Interviewer: The target is a bacterial AMP-binding enzyme C-terminal domain-containing protein.

Target sequence: MGRKDGLLKVGGHRINPDEVEEVLMESGLLVEVAVVGIPDTLLGTQLCALGVAKLEGCSEKEIMAFAAQRLPRHKVPGRIQLLPKLPKNWSAKIDRRECERLAMEFRDSG

Starting minibinder: SIASLSADARFLLAHRIHYYYFNFMDANGIGDGEDEARIRRFLRRLARHLSRESGVSEAIIRELIRAFLRSIQ

A model of the two together, with the target as the first chain:
């Protein structure tokens, strides 16, 4: 039951990941970001952001605080994971399937 | 105790609690004054879940949940 129309179903809401990504990019703290939904044992699906920070000193807390001030609470990611790079497909676009897989790996590794 | 947590860990765990709580309430259509027993059952499950996820003791997570509940009154 993934995204059939580009929308994520989280907590009874339909969320456009592009909208959340755009807001996160407005922070000025990220080179790029992907917002995905991943399975969650309590909620069914949780919203997760994977990002590449512009500067090494940037923290997940800073980005989360920005998101919380700009988005309605149901659109704020449950977690933000910072990575050196995001996976790309053959056309050099962010590979969302691989982002989902990475997000699940981070969920499972603690 | 909560004092053993770094400021960042406490902030991120507080956010996780906020996220789960409101998503649960929204998904189940629970409003003011509804079904306290169902909420308590969810919060017990959440404490165990976040303890496993974070490695922080369930007791500390329950303290954070209680602080969260006070903050939203």
């Amino acid at each position: 039951m993934g995204r059939k129309d580009g929308l994520l179903k989280v907590g009874g809401h339909r969320i456009n990941p592009d909208e959340v990504e755009e807001v996160l990019m407005e922070s000025g703290l990220l080179v790029e970001v992907a917002v995905v939904g991943i399975p969650d044992t309590l909620l069914g699906t949780q919203l997760c952001a994977l990002g590449v920070a512009k500067l090494e000193g940037c923290s997940e807390k800073e980005i989360m605080a920005f998101a919380a001030q700009r988005l309605p609470r149901h659109k704020v990611p449950g977690r933000i994971q910072l990575l050196p790079k995001l996976p790309k497909n053959w056309s050099a676009k962010i590979d969302r399937r691989e982002c989902e897989r990475l997000a699940m790996e981070f969920r499972d590794s603690g | 105790s909560i004092a053993s947590l770094s400021a960042d860990a406490r902030f991120l765990l507080a956010h996780r609690i906020h996220y789960y709580y409101f998503n649960f309430m929204d998904a189940n259509g629970i409003g003011d004054g509804e079904d306290e027993a169902r909420i308590r059952r969810f919060l017990r499950r959440l404490a165990r879940h976040l303890s496993r996820e974070s490695g922080v003791s369930e007791a500390i997570i329950r303290e954070l949940i209680r602080a969260f509940l006070r903050s939203i009154q």

Designer: Every structure and change in binding described here is predicted, not measured.

Interviewer: What happens when the binder changes phenylalanine 11 to aspartate and leucine 12 to asparagine?

Designer: Predicted affinity decreases sharply. Phe11, on the binder's first helix, lies against target Lys61, Met64 and Ala65, whereas aspartate offers only a salt bridge to Lys61. Asn12 loses leucine's faint contacts. A charge pair seems poor compensation for two hydrophobic side chains.

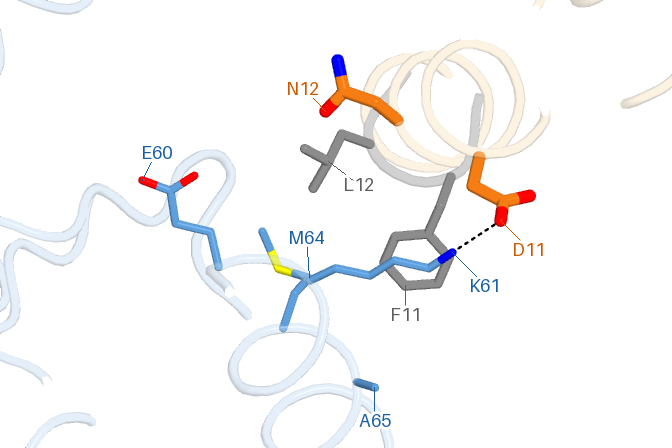
Phenylalanine 11 to aspartate and leucine 12 to asparagine, with old side chains gray, new ones orange, and target Glu60, Lys61, Met64 and Ala65 blue. Each close-up shows one of several predicted models, with close polar atoms joined by dashes; a bond that most other predictions lack is treated as absent in the text.

Interviewer: What about phenylalanine 11 to tyrosine, histidine 15 to leucine, arginine 45 to methionine and histidine 49 to leucine?

Designer: The calculation strongly disfavors them. Tyr11 loses target Met64. Leu15 keeps that contact, but its side chain cannot replace histidine's hydrogen bond to the target's Pro77 backbone. Both second-helix substitutions still touch target Leu42, so the first helix is the likelier source of trouble.

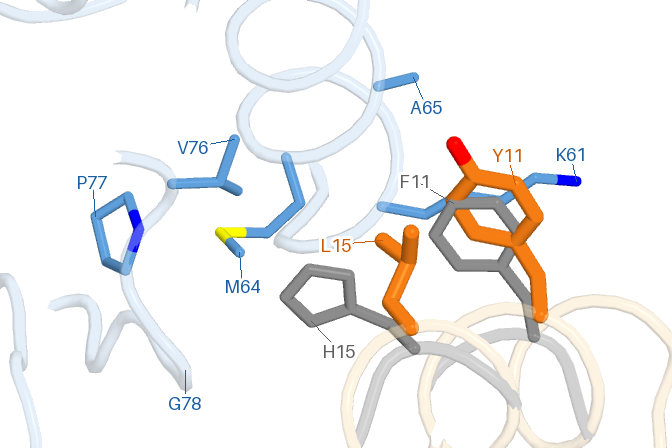
Phenylalanine 11 to tyrosine and histidine 15 to leucine, near target Lys61, Met64 and Pro77.

Interviewer: And leucine 12 to glutamate with arginine 16 to aspartate?

Designer: They are predicted to impair binding severely. Arg16 had hydrogen-bonded to target Gln46 and the Gly78 backbone, which the short aspartate may not reach. No reliable bound structure emerges to check this.

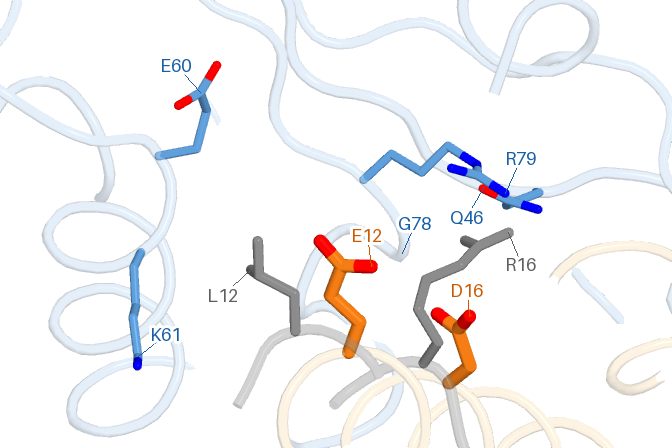
Arginine 16 to aspartate and leucine 12 to glutamate, near target Gln46, Glu60 and Arg79.

Interviewer: How do arginine 16 to glutamate and phenylalanine 22 to arginine fare?

Designer: The modelled interface deteriorates greatly. Glu16 removes a positive charge beside target Arg79, but hardly reaches that residue and loses arginine's hydrogen bonds. Further along the first helix, Arg22 only grazes target Arg73, where the ring had rested, possibly because like charges repel.

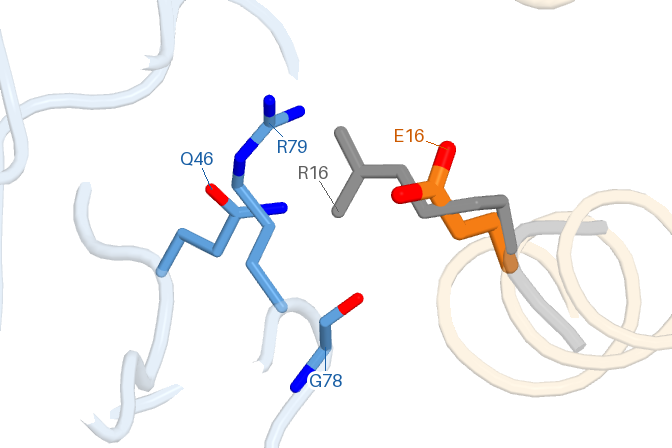
Arginine 16 to glutamate, beside target Gln46, Gly78 and Arg79.

Interviewer: What of aspartate 8 to tryptophan and leucine 46 to isoleucine?

Designer: Predicted affinity falls steeply. Trp8 leans on target Glu60 and Lys61 but gives up the Lys61 salt bridge. On the second helix, the differently branched Ile46 scarcely meets target Leu42. Either loss could matter.

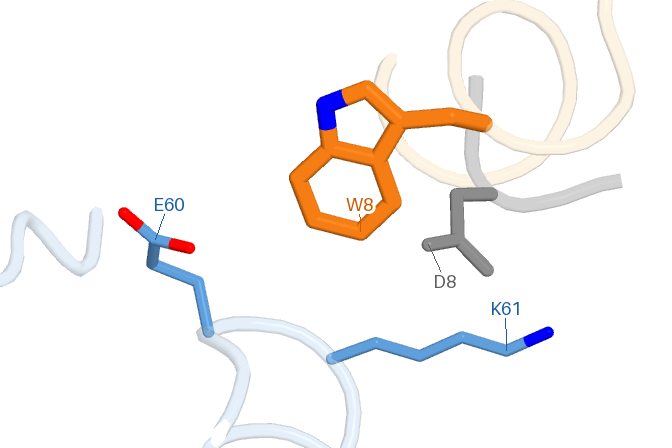
Aspartate 8 to tryptophan, beside target Glu60 and Lys61.

Interviewer: And arginine 16 to histidine with arginine 45 to lysine?

Designer: This variant is heavily disfavored by the calculation. His16 keeps the hydrogen bond to the target's Gly78 backbone but not to Gln46, and Lys45 retains little contact with target Leu42. Both replacements may lack arginine's reach.

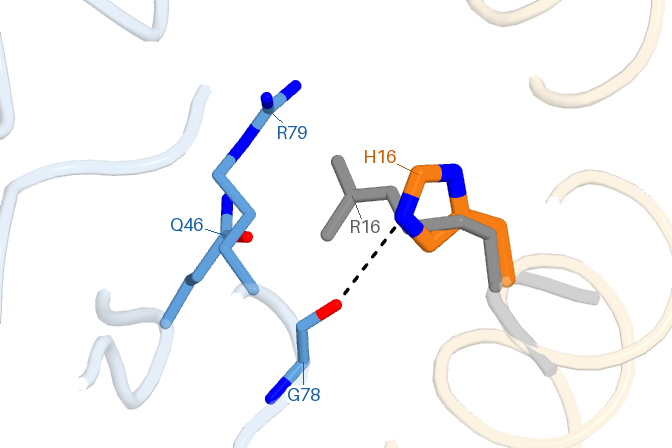
Arginine 16 to histidine, with target Gln46, Gly78 and Arg79.

Interviewer: What follows from asparagine 23 to tyrosine, phenylalanine 24 to leucine, phenylalanine 42 to asparagine and leucine 46 to lysine?

Designer: A large decrease in predicted affinity, with no dependable placement of the binder. Its Phe42 and Leu46 had covered target Leu42, while Asn23 and Phe42 met target Leu43. Polar replacements at 42 and 46 plausibly suit this greasy patch poorly.

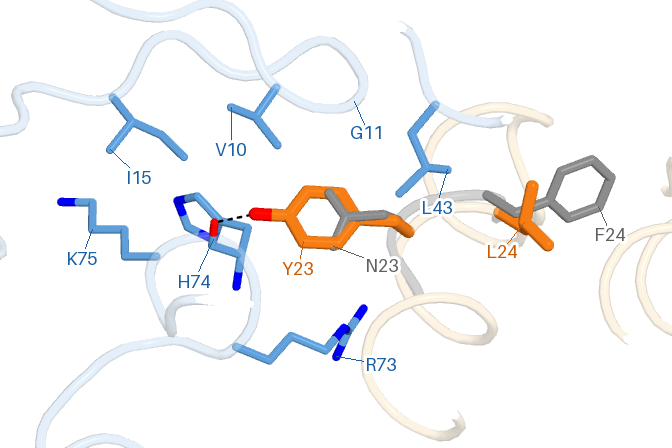
Asparagine 23 to tyrosine and phenylalanine 24 to leucine, with target Val10, Leu43 and Arg73.

Interviewer: How about histidine 15 to arginine, phenylalanine 22 to tyrosine, aspartate 26 to arginine and arginine 45 to threonine?

Designer: Together they are predicted to impair binding greatly. Arg15 and Arg26 lose the hydrogen bonds to target Pro77 and His13, respectively, and Thr45 only brushes target Leu42. Tyr22 adds a hydrogen bond to target Arg73, apparently too little to compensate.

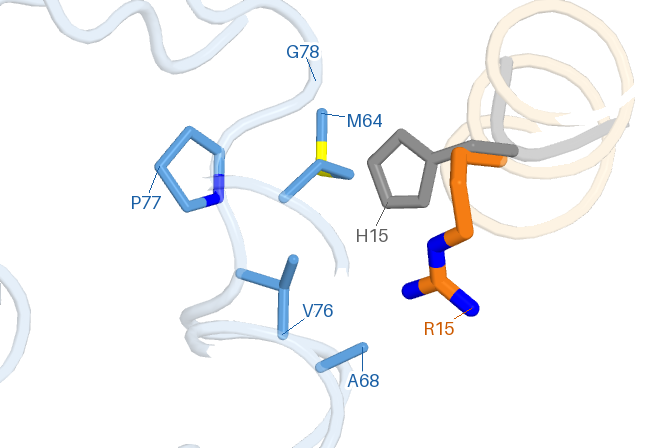
Histidine 15 to arginine, near target Met64, Pro77 and Gly78.

Interviewer: What about phenylalanine 22 to tyrosine with histidine 49 to glutamine?

Designer: Predicted affinity increases, and both carry forward into the best design so far. Gln49 stays against target Leu42 while its amide adds a hydrogen bond to target Asp40. Tyr22 keeps a ring against target Arg73. Elsewhere, binder Leu12 and Arg16 settle against target Met64 and Arg79, respectively. Adding a polar bond while preserving packing may explain the gain, though neither substitution is tested alone.

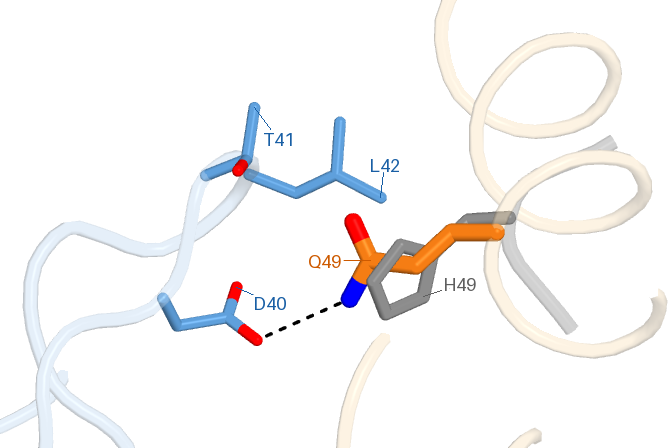
Histidine 49 to glutamine, beside target Asp40, Thr41 and Leu42.

Interviewer: And alanine 7 to proline, histidine 18 to glutamate, isoleucine 39 to valine and isoleucine 61 to tryptophan?

Designer: The modelled interface improves, so all four join the best design so far. The contacts do not explain why. Glu18 could attract target Arg73, but touches it less than histidine did. Pro7, Val39 and Trp61, one on each binder helix, make no lasting target contact.

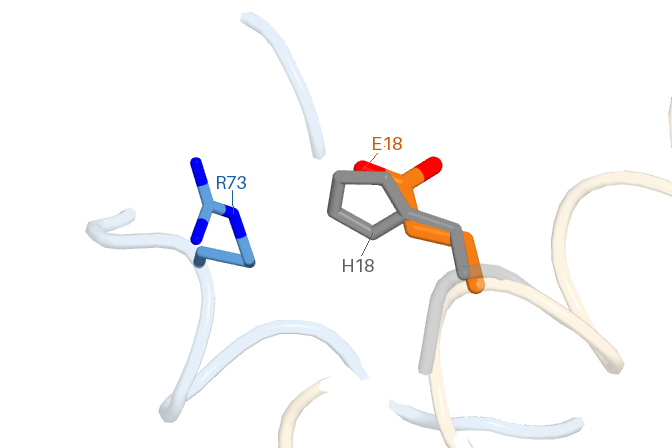
Histidine 18 to glutamate, beside target Arg73.

Interviewer: What comes of arginine 16 to glutamine, glutamate 18 to asparagine, tyrosine 19 to phenylalanine and tyrosine 20 to tryptophan?

Designer: Predicted affinity drops sharply, and the bound arrangement is uncertain. On the first helix, Tyr19 had hydrogen-bonded to the target's Leu47 backbone, and Tyr20 to target Asp40 and Gln46. Their replacements remain aromatic but lack hydroxyls, which may contribute.

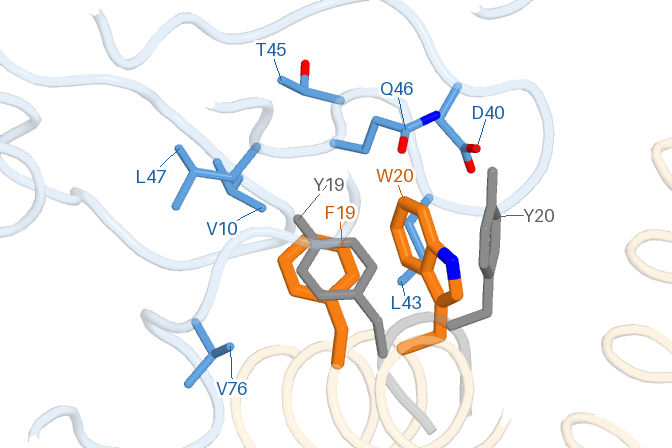
Tyrosine 19 to phenylalanine and tyrosine 20 to tryptophan, near target Asp40, Gln46 and Leu47.

Interviewer: And arginine 16 to tryptophan with tyrosine 19 to asparagine?

Designer: The calculation disfavors the pair. Trp16 still lies against target Arg79. Asn19 finds a hydrogen bond to the target's Val76 backbone, but abandons its Leu43, Gln46, Leu47 and Pro77. The small amide probably fills this site less well than a ring.

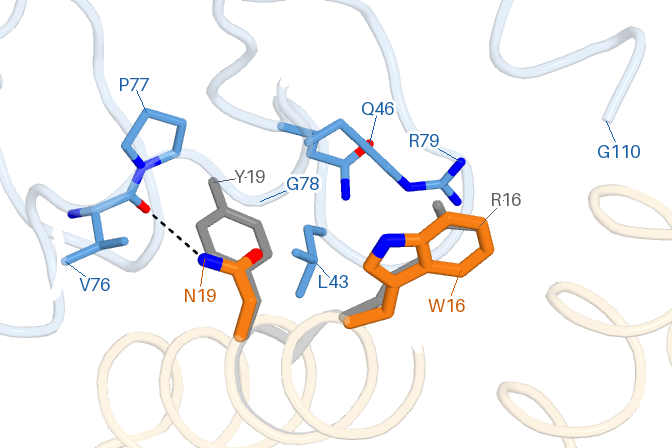
Tyrosine 19 to asparagine and arginine 16 to tryptophan, near target Leu43, Val76 and Arg79.

Interviewer: What about arginine 16 to tyrosine, tyrosine 19 to isoleucine, tyrosine 20 to lysine and phenylalanine 42 to methionine?

Designer: Binding is predicted to suffer badly. No trustworthy complex emerges, so the new contacts are unknown. Removing the rings that covered target Leu42 and Leu43, along with the tyrosines' hydrogen bonds, is a plausible cause.

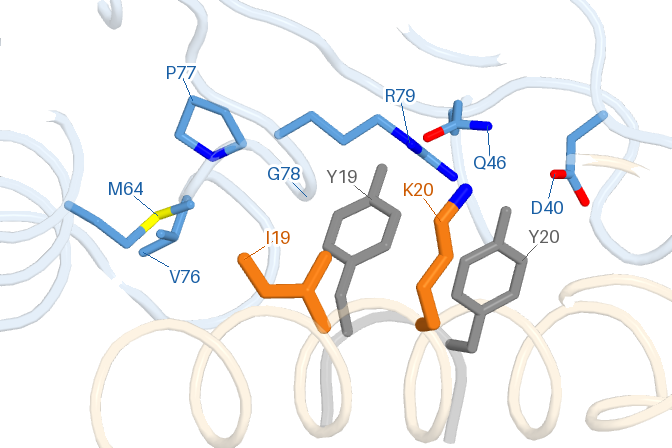
Tyrosine 19 to isoleucine and tyrosine 20 to lysine, overlaid on the earlier design's pose near target Asp40, Gln46 and Pro77.

Interviewer: How do arginine 16 to tryptophan and tyrosine 22 to methionine fare?

Designer: They are strongly disfavored by the calculation. Trp16 and Met22 maintain contact with target Arg79 and Arg73, respectively, so the contacts leave the decline unexplained. A flat ring may suit Arg73 better than a flexible chain.

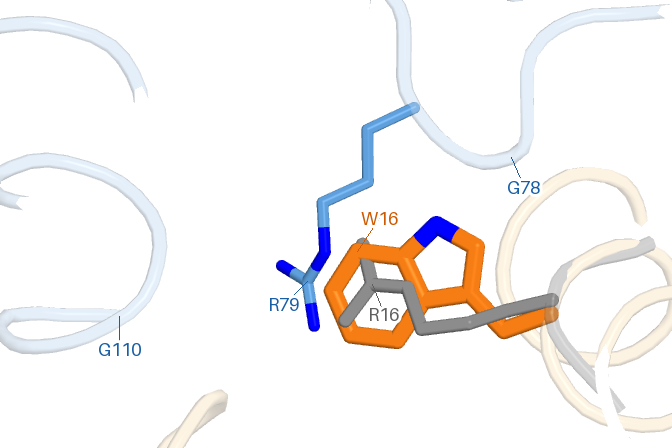
Arginine 16 to tryptophan, with target Gly78, Arg79 and Gly110.

Interviewer: And tyrosine 19 to phenylalanine with glutamate 53 to phenylalanine?

Designer: The modelled interface deteriorates markedly. Phe19 remains well surrounded but cannot hydrogen-bond to the target's Leu47 backbone. On the second helix, Phe53 forfeits the salt bridge to target Arg79, and Gln49 loses its bond to target Asp40. Packing apparently cannot replace these polar links, though their separate shares are unknown.

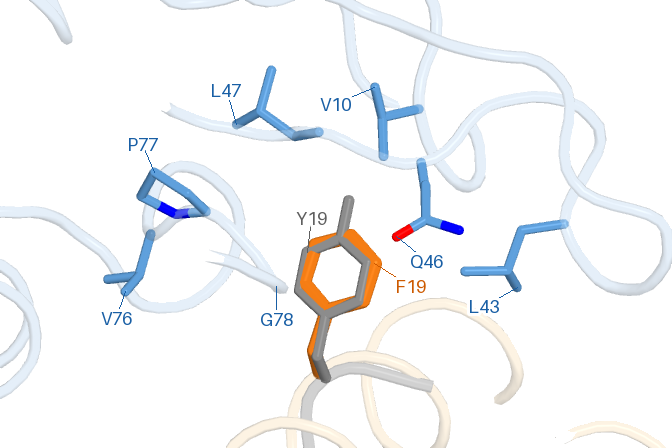
Tyrosine 19 to phenylalanine, among target Val10, Leu43, Leu47 and Pro77.

Interviewer: What of phenylalanine 24 to leucine and phenylalanine 42 to glutamine?

Designer: Predicted affinity decreases. Leu24 gains contact with target Leu42 and Leu43, but the polar Gln42 only skims Leu42, and binder Arg45 and Gln49 no longer rest on it. The ring at 42 may help seat the second helix.

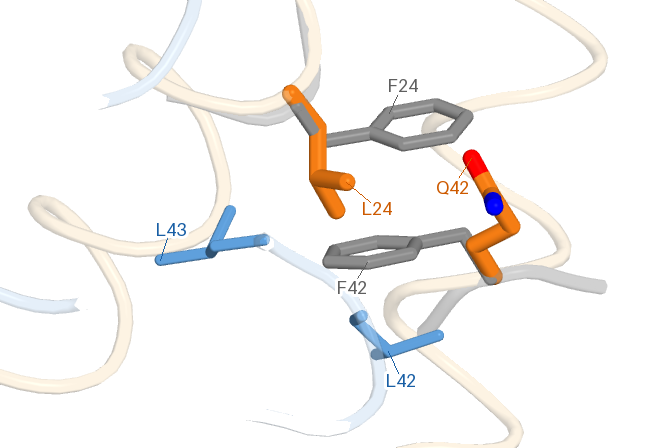
Phenylalanine 24 to leucine and phenylalanine 42 to glutamine, beside target Leu42 and Leu43.

Interviewer: How about alanine 14 to serine, tyrosine 20 to arginine, glutamine 49 to histidine and alanine 67 to glutamate?

Designer: This variant is predicted to impair binding. Arg20 forms a salt bridge with target Asp40 but loses tyrosine's bond to target Gln46, and His49 lacks glutamine's bond to Asp40. Ser14 and Glu67 have no stable target contact. The charge pair seems not to repay the lost bonds.

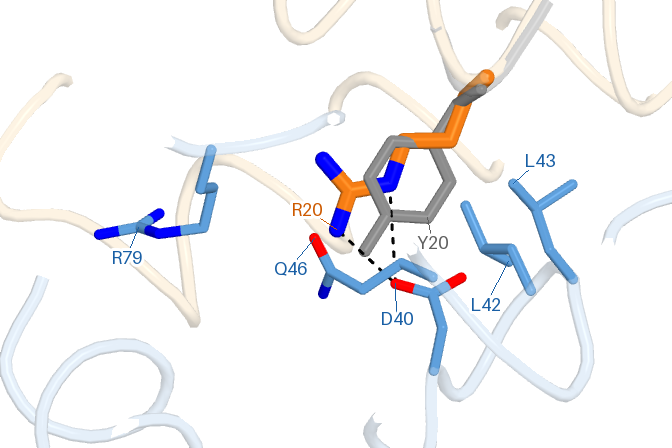
Tyrosine 20 to arginine, near target Asp40, Leu43 and Gln46.

Interviewer: And tyrosine 22 to glutamate with glutamine 49 to histidine?

Designer: Predicted affinity decreases greatly, which the contacts do not readily explain. Glu22 forms a salt bridge with target Arg73, and His49 here hydrogen-bonds to target Asp40 and Thr41. The cost may lie in the missing ring, or in binder Ala27 parting from target Gly11.

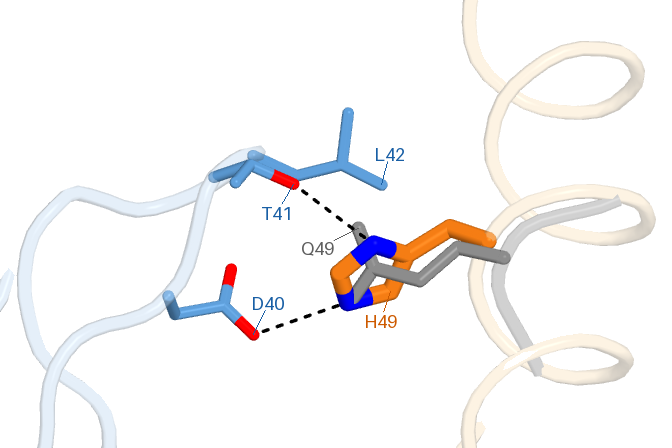
Glutamine 49 to histidine, beside target Asp40, Thr41 and Leu42.

Interviewer: What happens with phenylalanine 42 to leucine and arginine 45 to leucine?

Designer: The modelled interface deteriorates. Both new leucines still touch target Leu42, so no lost contact accounts for it. The larger original side chains may cover that residue more fully.

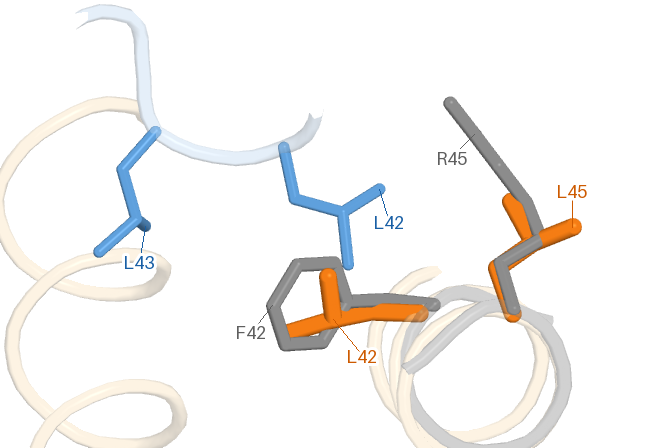
Phenylalanine 42 to leucine and arginine 45 to leucine, near target Leu42 and Leu43.

Interviewer: Which design comes out best overall?

Designer: The predictions favor the one combining alanine 7 to proline, histidine 18 to glutamate, phenylalanine 22 to tyrosine, isoleucine 39 to valine, histidine 49 to glutamine and isoleucine 61 to tryptophan.

Its sequence: SIASLSPDARFLLAHRIEYYYYNFMDANGIGDGEDEARVRRFLRRLARQLSRESGVSEAIWRELIRAFLRSIQ

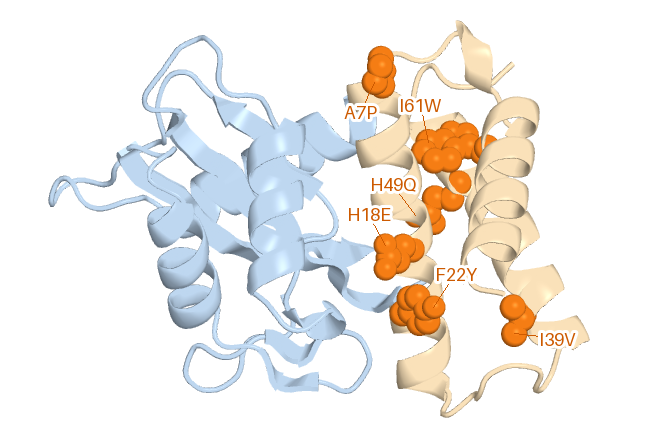
The whole final complex, with the target pale blue, the binder pale orange and side chains that differ from the start as orange spheres.

Interviewer: What does this target want from a binder?

Designer: The predictions favor side chains that pack and hydrogen-bond at once, although every variant changes several residues, so individual preferences are inferences. On the binder's first helix, that means Tyr19 reaching the target's Leu47 backbone, Tyr20 its Asp40 and Gln46, and His15 its Pro77 backbone. Around these, they favor hydrophobic Phe11 against target Met64, a ring at 22 against target Arg73, and aspartates at 8 and 26 by target Lys61 and His13. Every variant replacing binder Arg16 fares worse, despite the like charge of target Arg79 nearby.

On the second helix, they favor the bulky or long Phe42, Arg45 and Leu46 around target Leu42, the amide of Gln49 by target Asp40, and acidic Glu53 opposite target Arg79. They argue against shrinking the side chains around the target's leucine patch, making the hydrophobic ones polar, removing the central tyrosines' hydroxyls, or trading a ring at binder position 11, 20 or 22 for a salt bridge.